# Recognition of a DUF721 domain-containing protein by a nanobody

The target was a DUF721 domain-containing protein from Gemmatimonadota.

Target sequence: MPDRPSRPTPLGDVLASVLAQAGITDRVAQASVVPEWASLVGAQIAAVTEPLSVAPDGTLFVAVTTHAWMTELSLLEPELLKQLNGVPGRPPIGRLRLVLKR

Starting nanobody, numbered sequentially rather than by an antibody scheme: QVQLQESGGGSVQAGGSLRLSCVASGSIGSIFFRDWYRQAPGKQRELVAGILRLGATYYGDFVKGRFTISRDNAKNTVYLQMDSLKPEDTAVYYCAAQGFGSPGRIYEYWGHGTQVTVSS

Co-folded model of the target and the binder:
Amino acid sequence: MPDRPSRPTPLGDVLASVLAQAGITDRVAQASVVPEWASLVGAQIAAVTEPLSVAPDGTLFVAVTTHAWMTELSLLEPELLKQLNGVPGRPPIGRLRLVLKR
Amino acid sequence: QVQLQESGGGSVQAGGSLRLSCVASGSIGSIFFRDWYRQAPGKQRELVAGILRLGATYYGDFVKGRFTISRDNAKNTVYLQMDSLKPEDTAVYYCAAQGFGSPGRIYEYWGHGTQVTVSS
């Protein structure tokens, strides 16, 4: 059963609360890409990367250990996005932003 | 699909060298990772070396500079040069290829393996 407030609230307030909760739920679901990173991109990529955060605009920030790997992963961005976005019901990651670790 | 064929295995005394080759054929355009793995009896399979489409390489910790991965794109062939071989390097060596397919799927292709035996 869904939780209910202990007092009735105006319909407009209930609707606004539901919409705000849906926005938070979407961002939490989108951020789940961070703990799932290794399974989504594979062990080789995971070993040289660290997913940091997902910005509100859908940008995933990833630290990479070397410039050479940054260049290779930049070439792969479309394929990586397909892997990250293959999970149903999760708002898509729109782009990767790669930064050098440290 | 992709087919991988290893060659170059054999027996060698400690301190010696071998060069393994892995030829890929089939629908290789989706492949991004070309790797070598090894497995000794009773042990888990472990990464030896890998090479990416643009040439970045990576190695297992035990390699310590003794092995070098390289490739010839014209022949769709990846090589593993193994120098300063030790008895601990005795294993079946597998080449592998990995590529992205449908969303959420990584395709893996494996060769049949080639035996490397290093005697003391």
């Amino acid at each position: 059963m869904p939780d209910r407030p202990s007092r009735p609230t105006p319909l407009g307030d209930v609707l606004a609360s539901v919409l705000a909760q849906a926005g938070i739920t979407d961002r939490v679901a989108q951020a789940s890409v961070v703990p799932e990173w290794a399974s989504l991109v594979g062990a080789q990529i995971a070993a040289v990367t660290e997913p940091l955060s997902v910005a509100p605009d859908g940008t995933l920030f990833v630290a990479v250990t070397t410039h050479a790997w940054m260049t290779e992963l930049s070439l792969l961005e479309p394929e990586l996005l397909k892997q990250l976005n293959g999970v149903p019901g999760r708002p898509p990651i729109g782009r990767l932003r790669l930064v050098l670790k440290r | 699909q992709v087919q991988l064929q290893e060659s170059g295995g054999g027996s060698v005394q400690a301190g010696g060298s071998l060069r393994l080759s892995c030829v890929a054929s089939g629908s290789i355009g989706s492949i991004f990772f070309r790797d070598w793995y090894r497995q000794a009896p009773g042990k888990q399979r472990e990464l030896v070396a890998g090479i990416l489409r643009l040439g970045a390489t990576y190695y297992g910790d035990f390699v310590k500079g003794r092995f070098t991965i390289s490739r010839d794109n014209a022949k769709n062939t990846v090589y593993l040069q193994m120098d300063s071989l030790k008895p601990e390097d005795t294993a079946v060596y597998y080449c592998a290829a990995q590529g992205f397919g449908s969303p959420g799927r990584i395709y893996e292709y494996w060769g049949h393996g080639t035996q490397v035996t290093v005697s003391s």

All structures and effects on binding described here were computed, and none was measured.

## 1. F100W

The first candidate enlarged F100, in the binder's CDR3, to tryptophan. The starting design had no reliably modelled position on the target, so no contacts could be assigned. Predicted affinity was essentially unchanged, and the placement remained uncertain. The starting design stayed as the current lead.

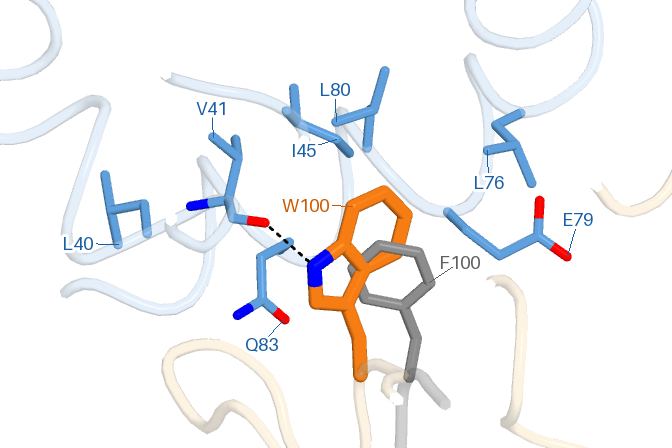
F100W near target V41, L80 and Q83, with the old side chain gray, the new one orange and target residues blue. Dashes in these pictures mark polar contacts in a single prediction; the text follows the consensus of the predictions, so the two can differ.

## 2. F32R, Q98A and R105Q

This candidate put a charge in CDR1 (F32R) and, in CDR3, shortened a glutamine (Q98A) and removed a charge (R105Q). It scored below the current lead and was dropped. Neither complex was defined well enough to suggest why.

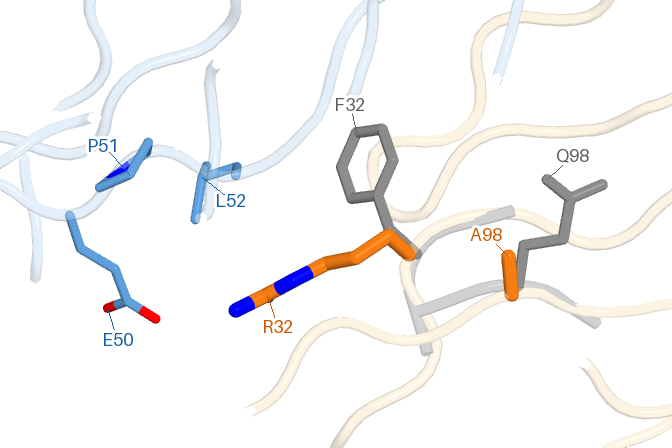
F32R and Q98A near target E50, P51 and L52, with the old binder superimposed on the new pose.

## 3. A56T

In CDR2, A56, which had no assignable partners, became threonine. Predicted affinity increased, and the candidate became the current lead. The binder now adopted a well-defined position, with T56 resting against target A68 and E72 and hydrogen bonding to E72 through backbone and side chain. Threonine offers a carboxylate the hydroxyl that alanine lacks, which probably helped anchor the loop.

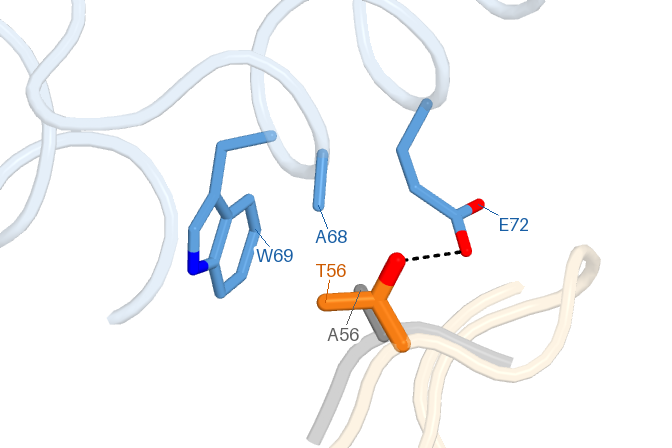
A56T beside target A68, W69 and E72.

## 4. F33Q

F33 in CDR1, which lay against target Q44, I45 and W69, was replaced by glutamine. The calculation showed no clear preference, and F33 was kept. Of those partners, Q33 reached only Q44, while binder G104 gained a backbone-to-backbone hydrogen bond with target Q83. That bond may have offset the lost packing.

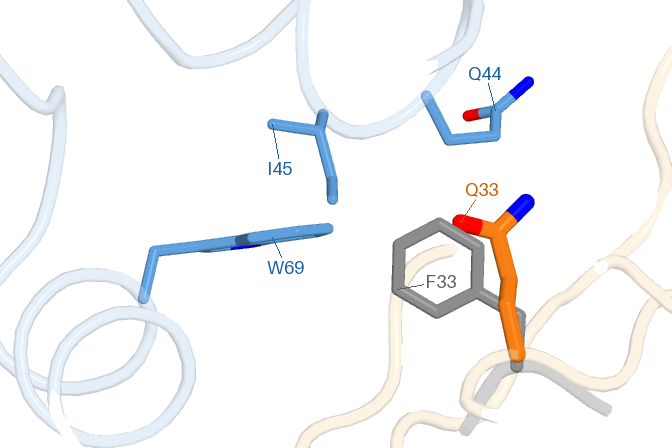
F33Q beside target Q44, I45 and W69.

## 5. F100G

Glycine replaced binder F100, removing a ring that contacted target E79, L80 and Q83. The substitution was computed to be unfavorable and was discarded. The binder could no longer be placed with confidence, suggesting that the ring's packing on this helix helped hold CDR3 in place.

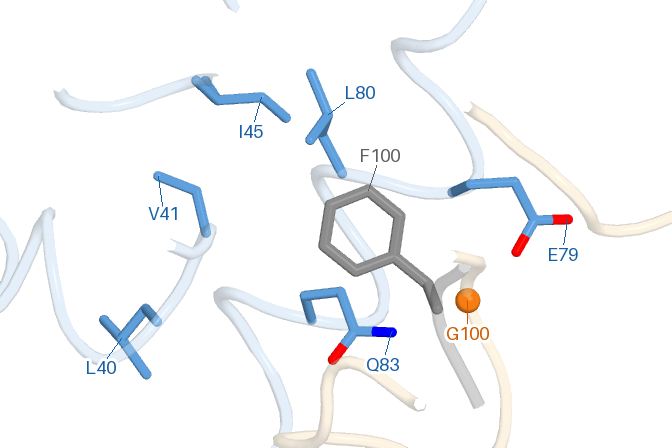
F100G near target E79, L80 and Q83.

## 6. F32L and G55K

Binder F32, touching target I45 and L76, became leucine, and G55, whose backbone bonded to target E72, became lysine. The pair scored about level with the current lead and was not adopted. L32 kept only the L76 contact, K55 preserved the backbone bond, and binder T56 gained contact with target W69. A main-chain bond can survive a change of side chain, which may explain why lysine was accommodated.

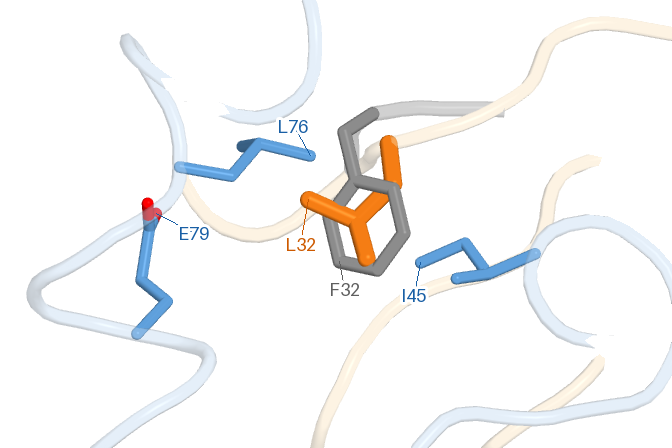
F32L near target I45, L76 and E79.

## 7. F100H

Histidine was tried in place of binder F100, against target E79, L80 and Q83. Predicted affinity decreased sharply, so phenylalanine stayed. No dependable binding geometry remained. A polar imidazole was probably a poor match for the nonpolar surface around target L80.

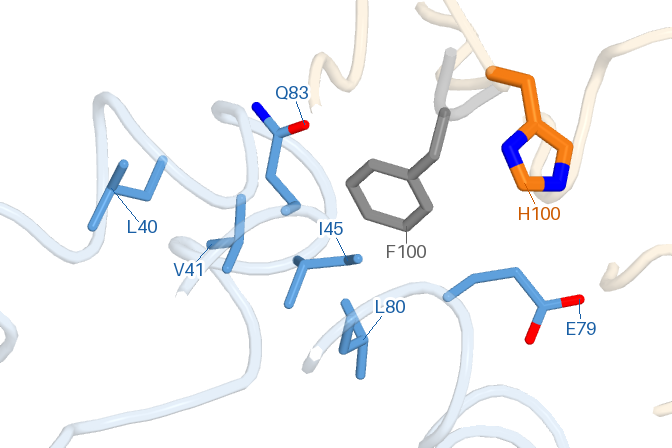
F100H near target V41, E79, L80 and Q83.

## 8. L52G, F100L and P103G

Three binder side chains were reduced together: L52, on target W69 and E72; F100, on E79, L80 and Q83; and P103, on G86. The net computed effect was neutral, and the current lead stood.

G52 only grazed its partners, L100 retained just E79, and G103 made no lasting contact. Elsewhere, binder T56 and Y58 gained packing on target W69 and V48, respectively. Binder Y37 lost its hydrogen bond to target Q44, and the backbone bond to target Q83 passed from binder R105 to I106. The rearrangement may have balanced the losses.

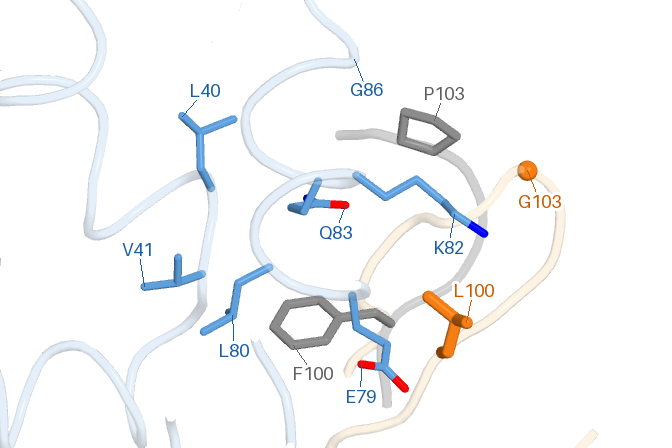
F100L and P103G near target E79, L80, Q83 and G86.

## 9. R105G

R105 in CDR3, which made a backbone hydrogen bond to target Q83, was changed to glycine. Predicted affinity held steady, and arginine was retained. G105 made the same bond, implying that the side chain contributed little.

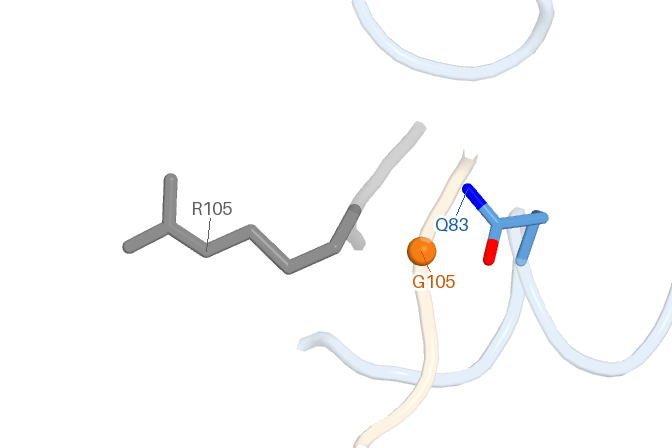
R105G beside target Q83.

## 10. Y58H

Y58 in CDR2, a neighbor of target W69, became histidine. The calculation neither favored nor disfavored this substitution, and it was not carried forward. H58 had no persistent partner, and binder F33 lost contact with target I45 and W69, while binder F100 gained target L76. The contacts did not fully explain why these losses cost so little.

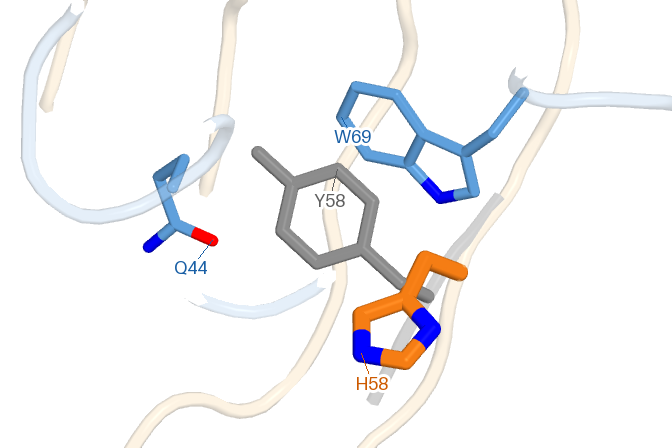
Y58H near target Q44 and W69.

## 11. F32I

Isoleucine replaced binder F32, whose ring lay on target I45 and L76. This candidate scored above the current lead and succeeded it. I32 touched only L76, and binder Y37 lost its hydrogen bond to target Q44, so the contacts offered no clear explanation. A compact, beta-branched side chain may have suited the loop better.

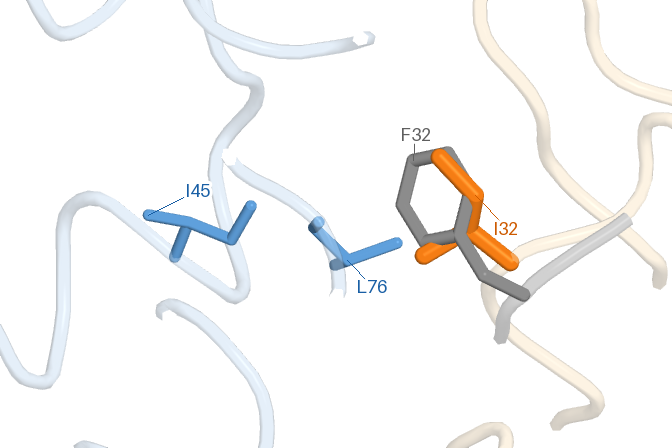
F32I beside target I45 and L76.

## 12. L52G, T56G and F100L

Binder L52 and T56 both contacted target W69 and E72, with T56 also hydrogen bonded to E72. Each became glycine, while leucine replaced F100, which by now touched target V41 as well as E79, L80 and Q83. The combination was strongly disfavored by the calculation and was set aside.

The complex lost its defined geometry. Since L52G and F100L had been tolerated in candidate 8, suspicion fell on the loss of threonine, although the candidates also differed at positions 32 and 103.

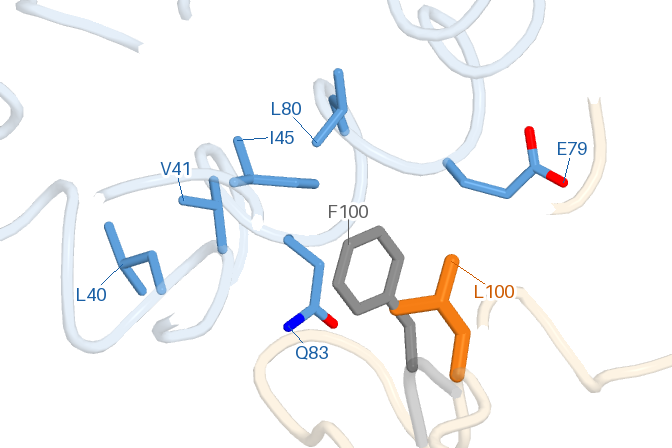
F100L near target V41, E79, L80 and Q83, with the variant superimposed on the earlier design's pose.

## 13. L54E

L54 in CDR2 lay across target T71, E72 and L75, with its backbone bonded to E72. Substitution by glutamate was expected to reduce affinity greatly, and leucine was kept. The model found no convincing arrangement for this candidate. The carboxylate probably sacrificed nonpolar packing while bringing like charge close to target E72.

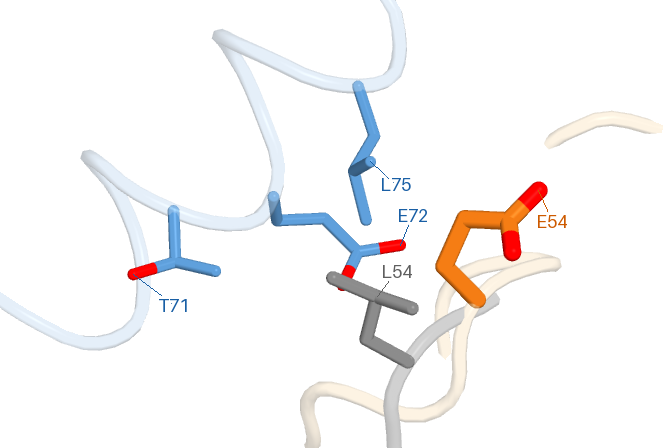
L54E beside target T71, E72 and L75.

## 14. F100D and R105A

Aspartate replaced binder F100, on target V41, E79, L80 and Q83, and alanine replaced R105, backbone bonded to target Q83. The candidate scored far below the current lead and was rejected. Its position on the target became uncertain. Because position 105 had tolerated glycine, the likelier cause was aspartate, a charged group facing nonpolar residues and the acidic E79 of the target.

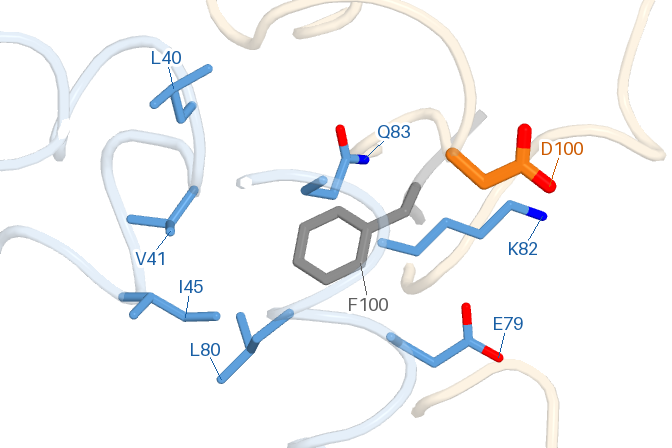
F100D near target V41, E79, L80 and Q83.

## 15. R105K

Binder R105, with its backbone bond to target Q83, was exchanged for lysine. No appreciable change in affinity was predicted, leaving the current lead in place. The bond persisted, again consistent with a role for the main chain.

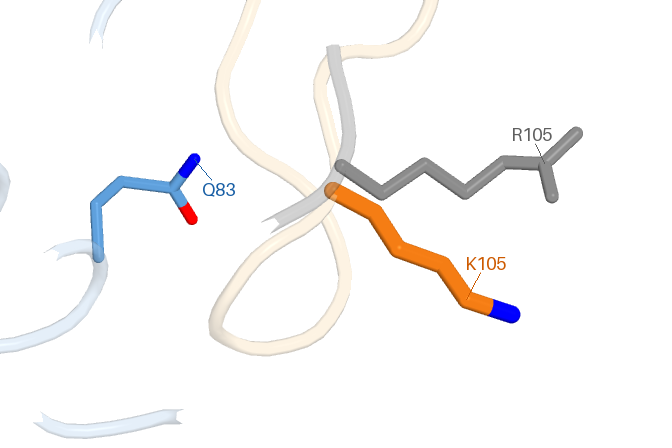
R105K beside target Q83.

## 16. T57A and G99K

T57 in CDR2 became alanine and G99 in CDR3 became lysine. Neither original residue had a stable contact with the target. Together the substitutions were computed to be favorable, and both entered the current lead.

The new residues also lacked stable contacts, and binder I106 lost its packing on target G42. An indirect effect on loop shape was possible, since the sites adjoined binder T56 and F100, but neither substitution could be credited alone.

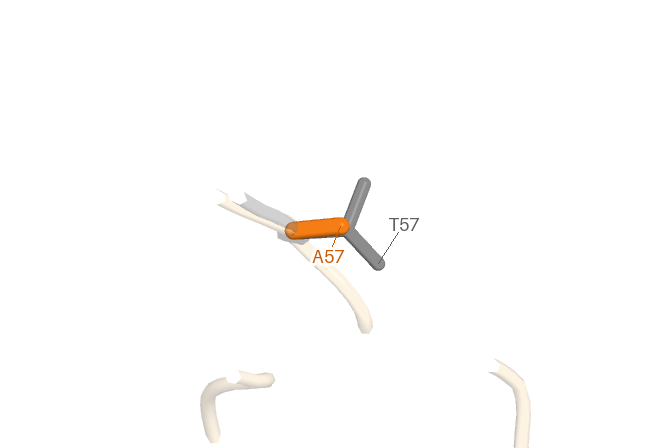
T57A, with no target residue close enough to be drawn.

## 17. T56I, F100L and I106L

Isoleucine replaced binder T56, which touched target W69 and hydrogen bonded to E72. Leucines replaced F100, on target V41, E79, L80 and Q83, and I106, which skimmed target S39 to G42 and Q83. A large decrease in predicted affinity followed, and none of the three was kept.

The binder no longer had a reliable placement. Isoleucine preserves threonine's branching but lacks its hydroxyl, so losing the side-chain bond to target E72 was a plausible cause, though the leucines may have contributed.

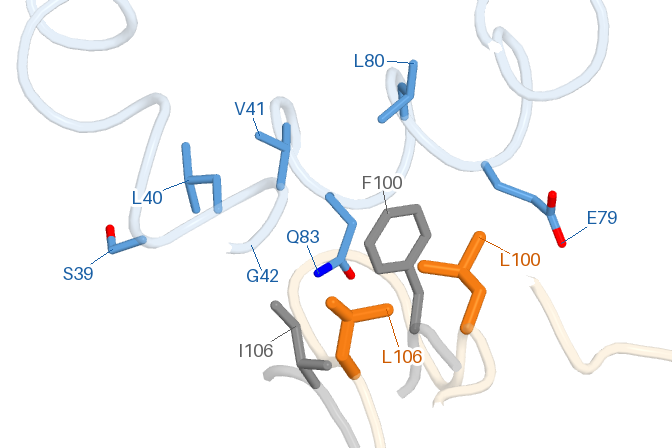
F100L and I106L near target V41, G42, L80 and Q83, with the variant superimposed on the earlier design's pose.

## 18. P103R

P103 in CDR3, which rested on target G86, became arginine. The substitution was expected to enhance affinity and was carried forward. R103 only brushed target G86, V87 and P88, so direct contacts did not account for the gain. Releasing proline's backbone constraint may have let the loop settle more favorably.

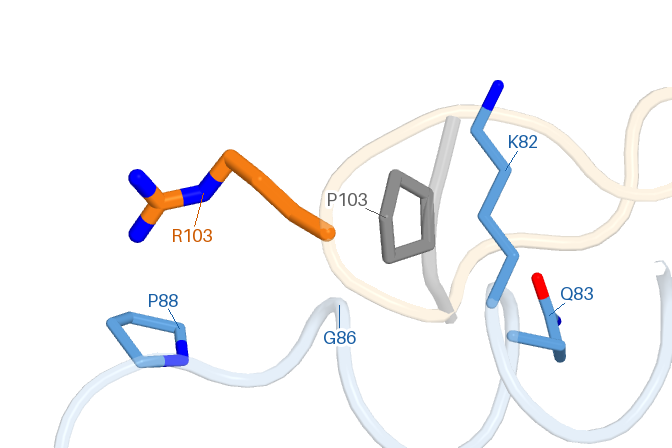
P103R near target K82, Q83, G86 and P88.

## 19. L52A, Q98F and R105S

Binder L52, on target W69 and E72, became alanine. Q98, hydrogen bonded to target Q44, became phenylalanine, and R105, backbone bonded to target Q83, became serine. The calculation favored the combination, making it the current lead.

A52 kept its partners, S105 kept the backbone bond, and F98 only lightly touched Q44. Binder F33 gained packing against target W69, perhaps because the smaller residue 52 left room, but the three effects could not be separated.

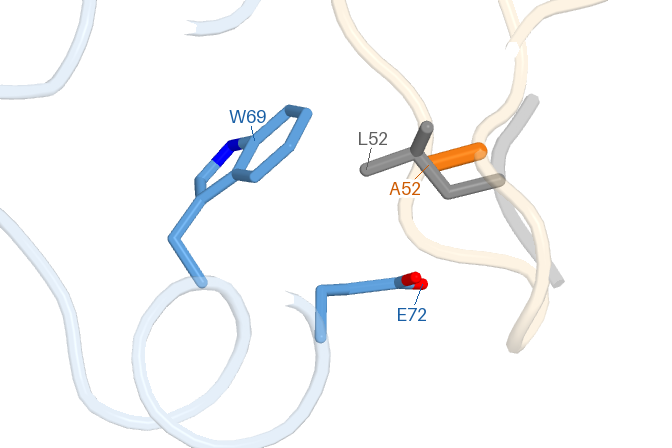
L52A beside target W69 and E72.

## The resulting design and the target's preferences

Candidate 19 was the best overall, with predicted affinity far above that of the start. It carried F32I, L52A, A56T, T57A, Q98F, G99K, P103R and R105S, and its interface was modelled with confidence.

Final sequence: QVQLQESGGGSVQAGGSLRLSCVASGSIGSIIFRDWYRQAPGKQRELVAGIARLGTAYYGDFVKGRFTISRDNAKNTVYLQMDSLKPEDTAVYYCAAFKFGSRGSIYEYWGHGTQVTVSS

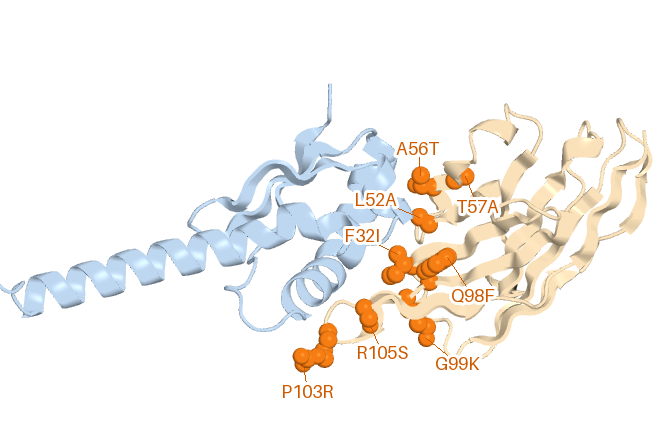
The final complex, with the target pale blue, the binder pale orange and side chains that differ from the start shown as orange spheres.

The predictions favored a binder whose CDR2 gathered around target E72, with backbone hydrogen bonds from residues 53 to 56 and a threonine hydroxyl at 56. Beside these, nonpolar L54 covered target T71 and L75, and R53, which was never varied, formed a salt bridge with target E79. In CDR3, the preferred side chain at 100 was a large nonpolar one, phenylalanine, against target V41, E79, L80 and Q83. Binder residues 104 and 105 held Q83 through the backbone, leaving the side chain at 105 free to vary.

Around these anchors, the calculation favored isoleucine at 32 against target L76. Binder F33 and Y58 packed around target Q44 and W69 but each tolerated a polar replacement, alanine sufficed at 52, and binder D35 hydrogen bonded to target Q44. The predictions argued against glutamate at 54, against glycine, histidine and probably aspartate at 100, and, on the evidence of combined substitutions only, against giving up the hydroxyl at 56.